Changing a minibinder against ribosomal protein L23

The target was bacterial 50S ribosomal protein L23, a component of the large ribosomal subunit.

Target sequence: MILLKPIITEKSHQATSRGVFTFAVLPLASKSQIRQEVETLFKVNVLKITTRRAHLTPKKTGSRRLEGTAKVGKYARVQLKAGQTISLFDLKEKA

Starting minibinder, 65 residues: SAEAIYREAMRLARRLEGYELARYPVEFAREYGPLYLRRGQREGLEQVLMFLRRALEAVRAAENQ

Here is the predicted structure of the unmutated complex.
């Protein structure tokens, strides 16, 4: 499991008009692994991938802080072939 | 149907609650699942369910070591 969730913000949503889709990914994920998972899961063609270090905001579930070390995340910006989209990003607003 | 997909997604999210491996898929499902359902966005719900099923497989693999 390489892709953790889509990143849906105003900036990342605007980027989809340019064919760019943003995901949170495992910190140790390679561009090859990300490409393969995106292409397999969404049945699309990836032209290029850019990764960046992400600030992880810990979220408590059941009031837990058992890990002991801060997690460093990674975001991947995935450029798709022209005309391809990932419908998960078709949200216009959060209700 | 979109409602059936949504119910399955939420069932999995509840089952996966508390597993660190599934934290982000569960958060996404809870945050966006109701919106996809309300807007009738079935493909969005299918993709939410897909993320949760992949998280379930990761949790199962970790437990079977």
């Amino acid at each position: 499991m390489i892709l953790l969730k889509p990143i849906i913000t105003e900036k990342s949503h605007q980027a989809t008009s340019r064919g760019v889709f943003t995901f949170a990914v495992l910190p140790l994920a390679s561009k090859s692994q990300i490409r393969q998972e995106v292409e397999t899961l969404f049945k699309v063609n990836v032209l290029k991938i850019t990764t960046r270090r992400a600030h992880l905001t810990p979220k408590k579930t059941g009031s837990r802080r058992l890990e002991g070390t801060a997690k460093v995340g990674k975001y991947a910006r995935v450029q798709l072939k022209a005309g391809q989209t990932i419908s998960l990003f078709d949200l216009k607003e959060k209700a | 149907s979109a409602e059936a997909i949504y119910r399955e997604a939420m069932r999995l999210a509840r089952r996966l609650e508390g597993y660190e491996l599934a934290r982000y898929p569960v958060e996404f499902a809870r945050e966006y699942g109701p919106l996809y359902l309300r807007r009738g966005q079935r493909e969005g719900l299918e993709q939410v369910l897909m993320f949760l099923r992949r998280a379930l497989e990761a949790v199962r693999a970790a437990e079977n070591q």

The site was a largely hydrophobic patch formed by target L4, P6, I8, L41, F42, L88 and L91, bordered by polar K5, E37, S87, K92 and E93. The binder faced it with helices 2 and 3. All structures and effects described here came from computation, with nothing measured in a lab. Each trial changed the best binder so far, called the template, and was compared with it.

Trial 1. Helix 2 received F to Y at position 28 and Y to R at position 36. Binder F28 had rested against target K5, P6, I8 and L88, while binder Y36 had contacted target L88 and L91 and hydrogen-bonded to the L88 backbone. Predicted affinity fell sharply, and the template stayed. The variant could not be placed reliably, perhaps because both changes brought polarity to a hydrophobic surface.

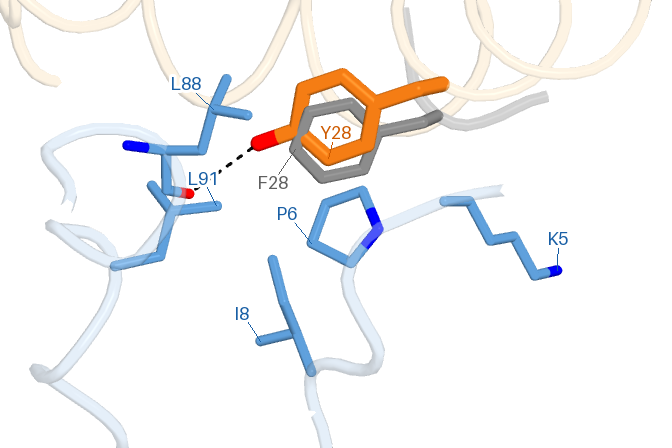
F to Y at position 28 near target K5, P6, I8 and L88, with the old side chain gray, the new one orange and target residues blue. Here and below, any dashes link polar atoms that lie close in one sampled model; the discussion ignores those that don't recur across predictions.

Trial 2. The changes were R to F at position 38, which had grazed target A95, and Q to M at position 47, which had contacted target F42 and L88 and hydrogen-bonded to S87 and the L88 backbone. The pair was expected to hurt and was dropped. Binder F38 found no lasting contact, and M47 kept the packing without the hydrogen bonds, a plausible cost.

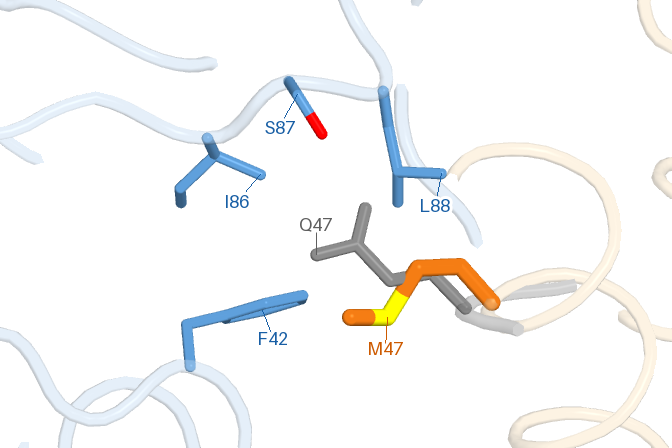
Q to M at position 47, with target F42, S87 and L88.

Trial 3. Y to E at position 24 came with L to I at position 35, both in helix 2. The tyrosine had touched target L4, K5 and L56, and the leucine target L91. Predicted affinity rose, and both changes entered the template. Binder E24 stayed against target L4 and K5 and formed a salt bridge with K5, while binder I35 only brushed L91. Binder R39 also gained a hydrogen bond to the target K92 backbone. Charge pairing may have contributed, though neither change was tested alone.

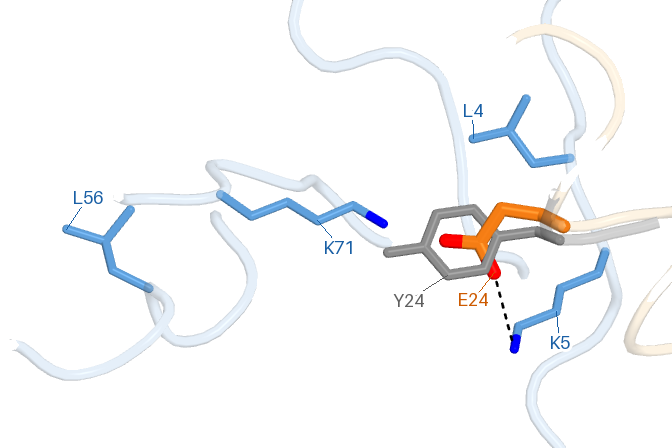
Y to E at position 24, with target L4, K5 and L56.

Trial 4. This trial combined E to Q at position 27, which had skimmed target K5, with R to L at position 54, which had contacted target L41 and formed a salt bridge with E37. The variant was predicted to bind more weakly and was set aside. Binder Q27 still skimmed K5, and binder L54 touched target M1 and L41. The missing salt bridge was a likely cause.

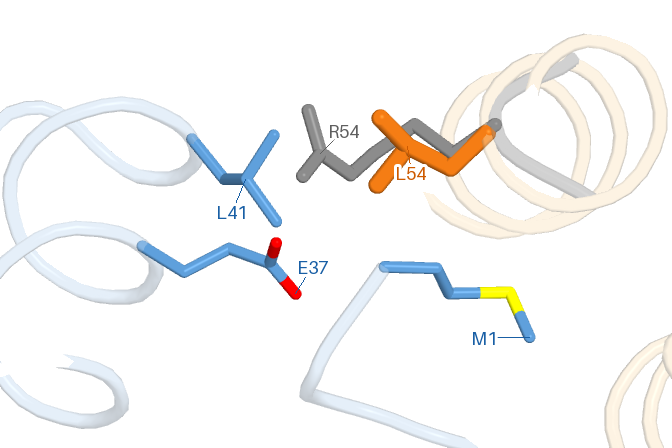
R to L at position 54, with target M1, E37 and L41.

Trial 5. The changes were F to I at position 28 and F to V at position 51. The first ring had covered target K5, P6, I8 and L88, and the second, on helix 3, target L3 through P6, F23, F42 and L88. Together they were expected to hurt greatly, so neither was kept. No dependable binding arrangement emerged. The smaller, branched side chains probably could not fill the space left by the rings.

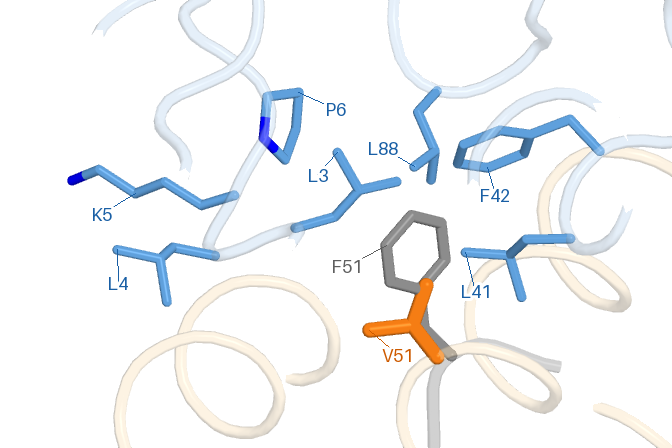
F to V at position 51, with target L4, P6, F42 and L88.

Trial 6. The only change was E to I at position 43, in helix 3, where glutamate had lain against target S87. Predicted affinity was about the same, and the template was retained. Isoleucine also lay against S87, suggesting that this contact needed no charge. Binder Q47 lost its hydrogen bond to target S87 without evident net cost.

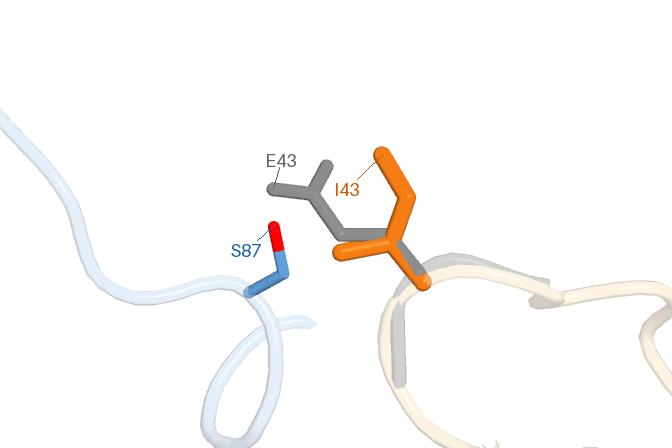
E to I at position 43, beside target S87.

Trial 7. G to A at position 44 altered a helix 3 residue that had scarcely reached target S87 and L88. The design was predicted to bind more tightly and became the template. The added methyl group settled against both residues, while binder R39 and E43 gained hydrogen bonds to the target L91 backbone and S87, respectively. Alanine probably filled a small gap and may also have steadied the helix.

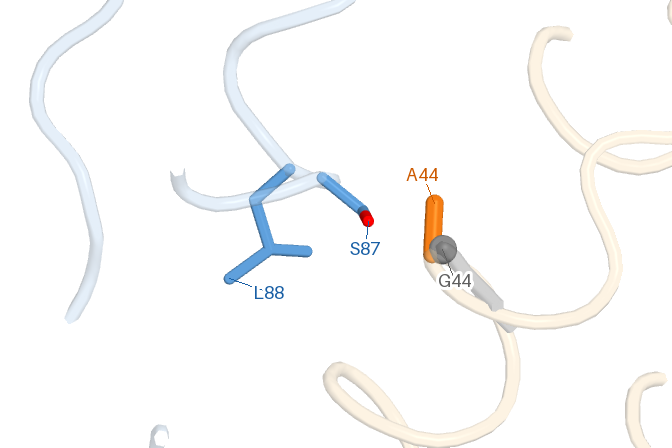
G to A at position 44, with target S87 and L88.

Trial 8. Helix 2 took Y to L at position 32 and Y to M at position 36. The first tyrosine had touched target I8 and L91, and the second target L88 and L91, with a hydrogen bond to the L88 backbone. Predicted affinity fell steeply, and both changes were discarded. Each replacement reached only L91, and binder F28 lost target I8, suggesting poorer coverage of the hydrophobic patch.

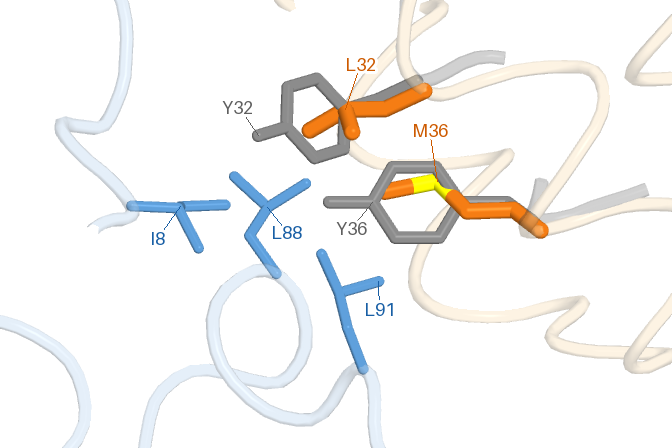
Y to L at position 32 and Y to M at position 36, with target I8, L88 and L91.

Trial 9. E to F at position 43 accompanied R to E at position 54. The old glutamate had hydrogen-bonded to target S87, and the arginine had paired with target E37 while touching L41. The variant was predicted to bind far more weakly, leaving the template unchanged. Binder F43 hardly met S87, and binder E54 put a negative charge near target E37, probably turning attraction into repulsion.

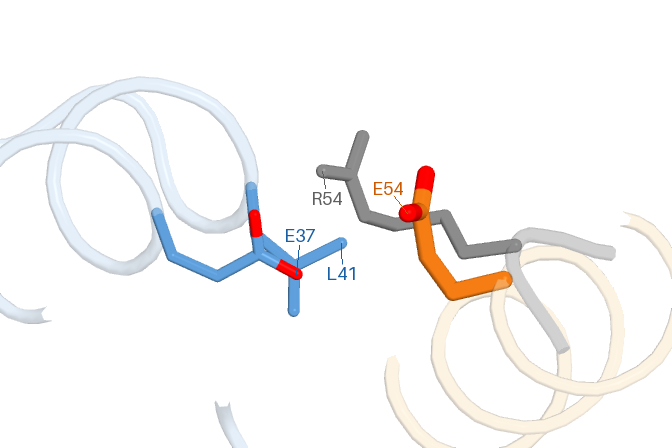
R to E at position 54, with target E37 and L41.

Trial 10. Y to M at position 36 was made alone, replacing the ring that had touched target L88 and L91 and hydrogen-bonded to the L88 backbone. It was expected to hurt badly and was not kept. Methionine contacted only L91, and binder A44 also lost target L88. This single change sufficed for a large loss, likely because a flexible thioether replaced neither the ring nor its hydroxyl.

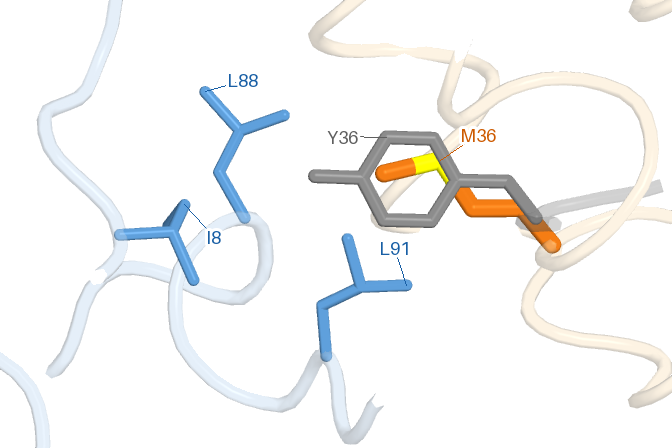
Y to M at position 36, with target I8, L88 and L91.

Trial 11. The changes were R to K at position 39 and A to G at position 44. The arginine had bonded to the target L91 backbone and formed a salt bridge with E93, and the alanine had sat against target S87 and L88. A large fall in predicted affinity left the template in place. Both new residues made only glancing contacts. Undoing trial 7 probably explained part of the loss, and lysine's shorter reach may have added to it.

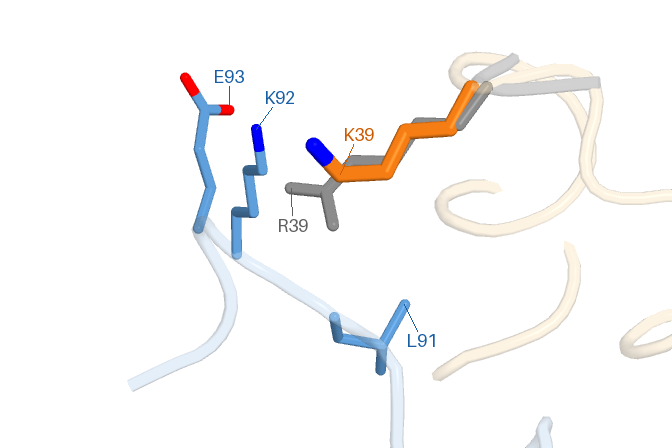
R to K at position 39, with target L91, K92 and E93.

Trial 12. E to V at position 24 was paired with F to H at position 28. The glutamate had touched target L4 and bridged to K5, and the phenylalanine had spanned target K5, P6, I8 and L88. This design was predicted to bind much more weakly and was dropped. Valine kept the packing but not the salt bridge, and histidine lost I8 and L88. Its smaller, more polar ring probably suited those hydrophobic residues poorly.

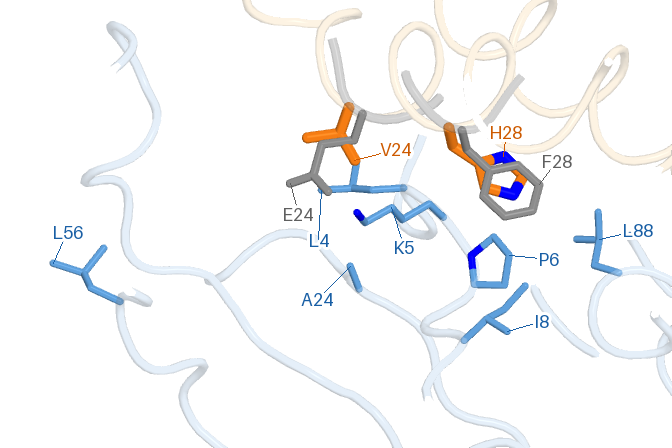
E to V at position 24 and F to H at position 28, with target L4, K5, P6, I8 and L88.

Trial 13. Helix 3 received E to M at position 43, which had hydrogen-bonded to target S87, and A to W at position 44, which had nestled against target S87 and L88. The changes were expected to hurt severely, and neither was carried forward. The complex could not be modelled with confidence. Tryptophan may have been too bulky for a space that suited a methyl group.

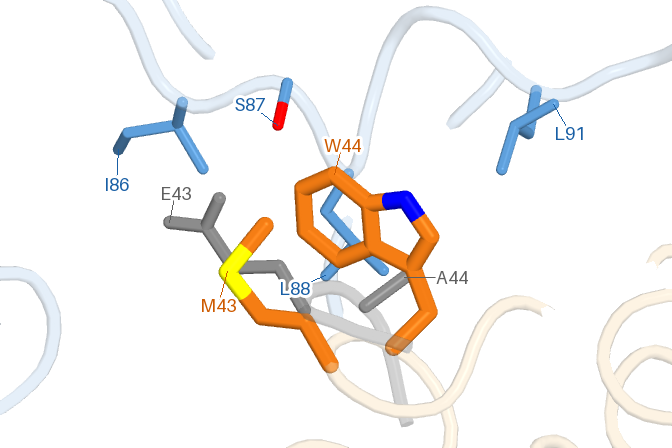
E to M at position 43 and A to W at position 44, with target S87, L88 and L91.

Trial 14. E to Y at position 24 and R to S at position 54 replaced the salt-bridge partners of target K5 and E37, respectively. Predicted affinity fell a long way, so the template stayed. Tyrosine lay against target L4 and K5, while serine only brushed target M1 and L41. Losing both charge pairs was a likely reason, although packing also shifted elsewhere.

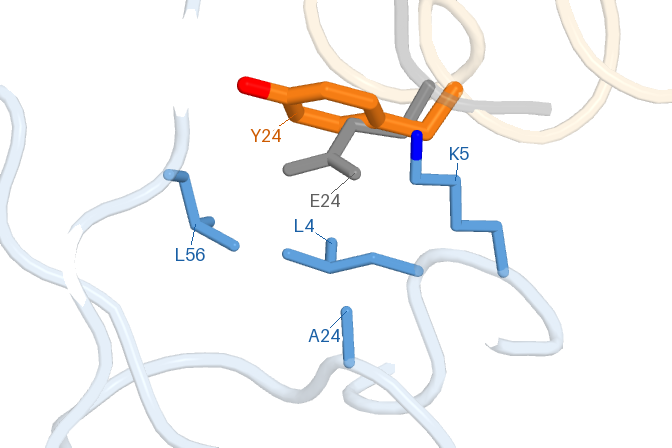
E to Y at position 24, with target L4, K5 and L56.

Trial 15. R to S at position 39 came with E to I at position 43. The arginine had engaged target E93 and the L91 backbone, and the glutamate had hydrogen-bonded to target S87. The pair was expected to help and joined the template. Serine sat against target K92 and E93, and isoleucine against S87. Binder R38 now formed the salt bridge with target E93, and binder Q41 reached target K92. Serine may have made room for these neighbours, since I43 alone had been neutral, though on an earlier template.

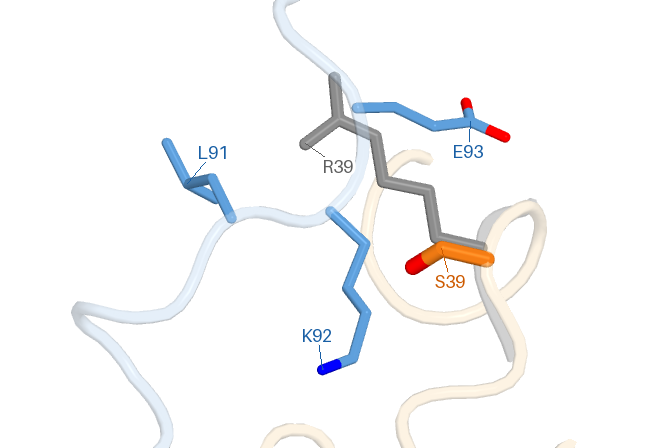
R to S at position 39, with target L91, K92 and E93.

Trial 16. The changes were F to Y at position 28, which had contacted target K5, P6, I8 and L88, and Y to F at position 32, which had contacted target I8 and L91. The variant was predicted to bind more weakly and was not adopted. Both rings kept the same partners, so the contacts did not explain the loss.

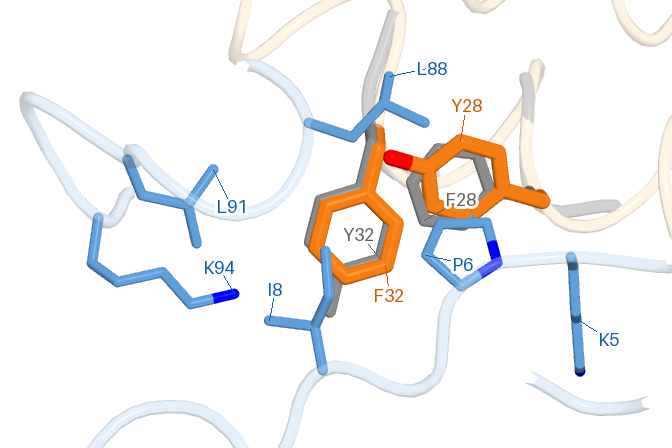
F to Y at position 28 and Y to F at position 32, with target K5, P6, I8, L88 and L91.

Trial 17. F to W at position 28 was tried alone, replacing the ring against target K5, P6, I8 and L88. Predicted affinity fell drastically, and phenylalanine stayed. No reliable placement was found, possibly because the larger indole ring did not fit this part of the site.

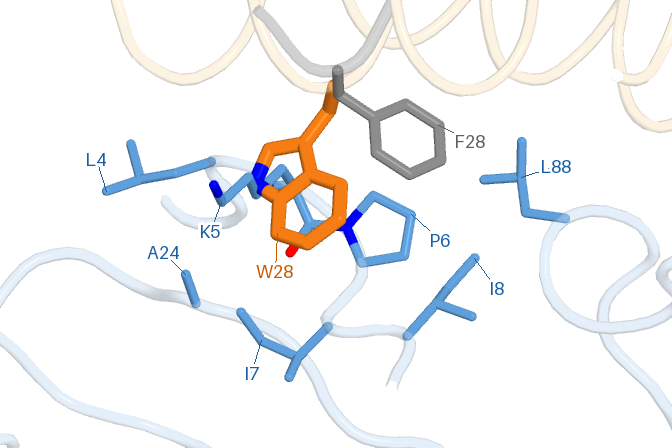
F to W at position 28, laid onto the template's pose, with target K5, P6, I8 and L88.

The best design came from trial 15 and differed from the start by carrying E24, I35, S39, I43 and A44. It had a confidently modelled interface and was predicted to bind far more tightly than the starting binder.

Final sequence: SAEAIYREAMRLARRLEGYELAREPVEFAREYGPIYLRSGQRIALEQVLMFLRRALEAVRAAENQ

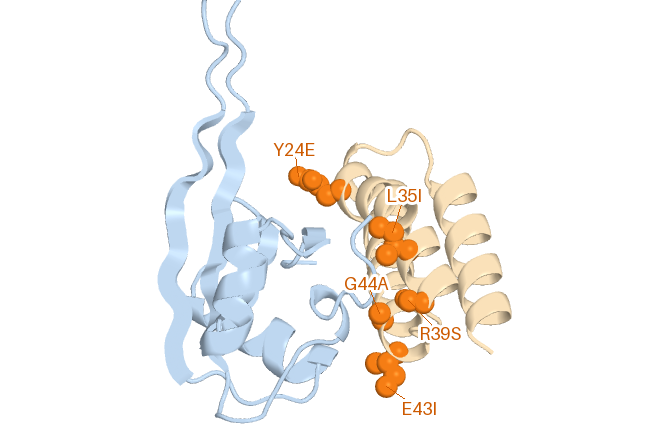
The whole final complex, with the target pale blue, the binder pale orange and side chains that differ from the start as orange spheres.

The predictions favored a binder with an aromatic centre: F28 over target P6, I8 and L88, Y32 over I8 and L91, Y36 bonded to the L88 backbone, and F51 against L4, F42 and L88. Single changes supported binder F28 and Y36 directly, whereas Y32 and F51 were changed only in pairs. Beside them, the predictions favored a small alanine at binder position 44 and a hydrogen-bonding glutamine at 47.

At the rim, they favored complementary charges, with binder E24 facing target K5, binder R54 facing target E37, and binder R38 reaching target E93 alongside a small serine at binder position 39. Position 43 accepted glutamate or isoleucine. The designs to avoid, by these predictions, were those that shrank, enlarged or removed the central rings, put glycine or a bulky residue at position 44, or gave up the charge pairs with target K5 and E37.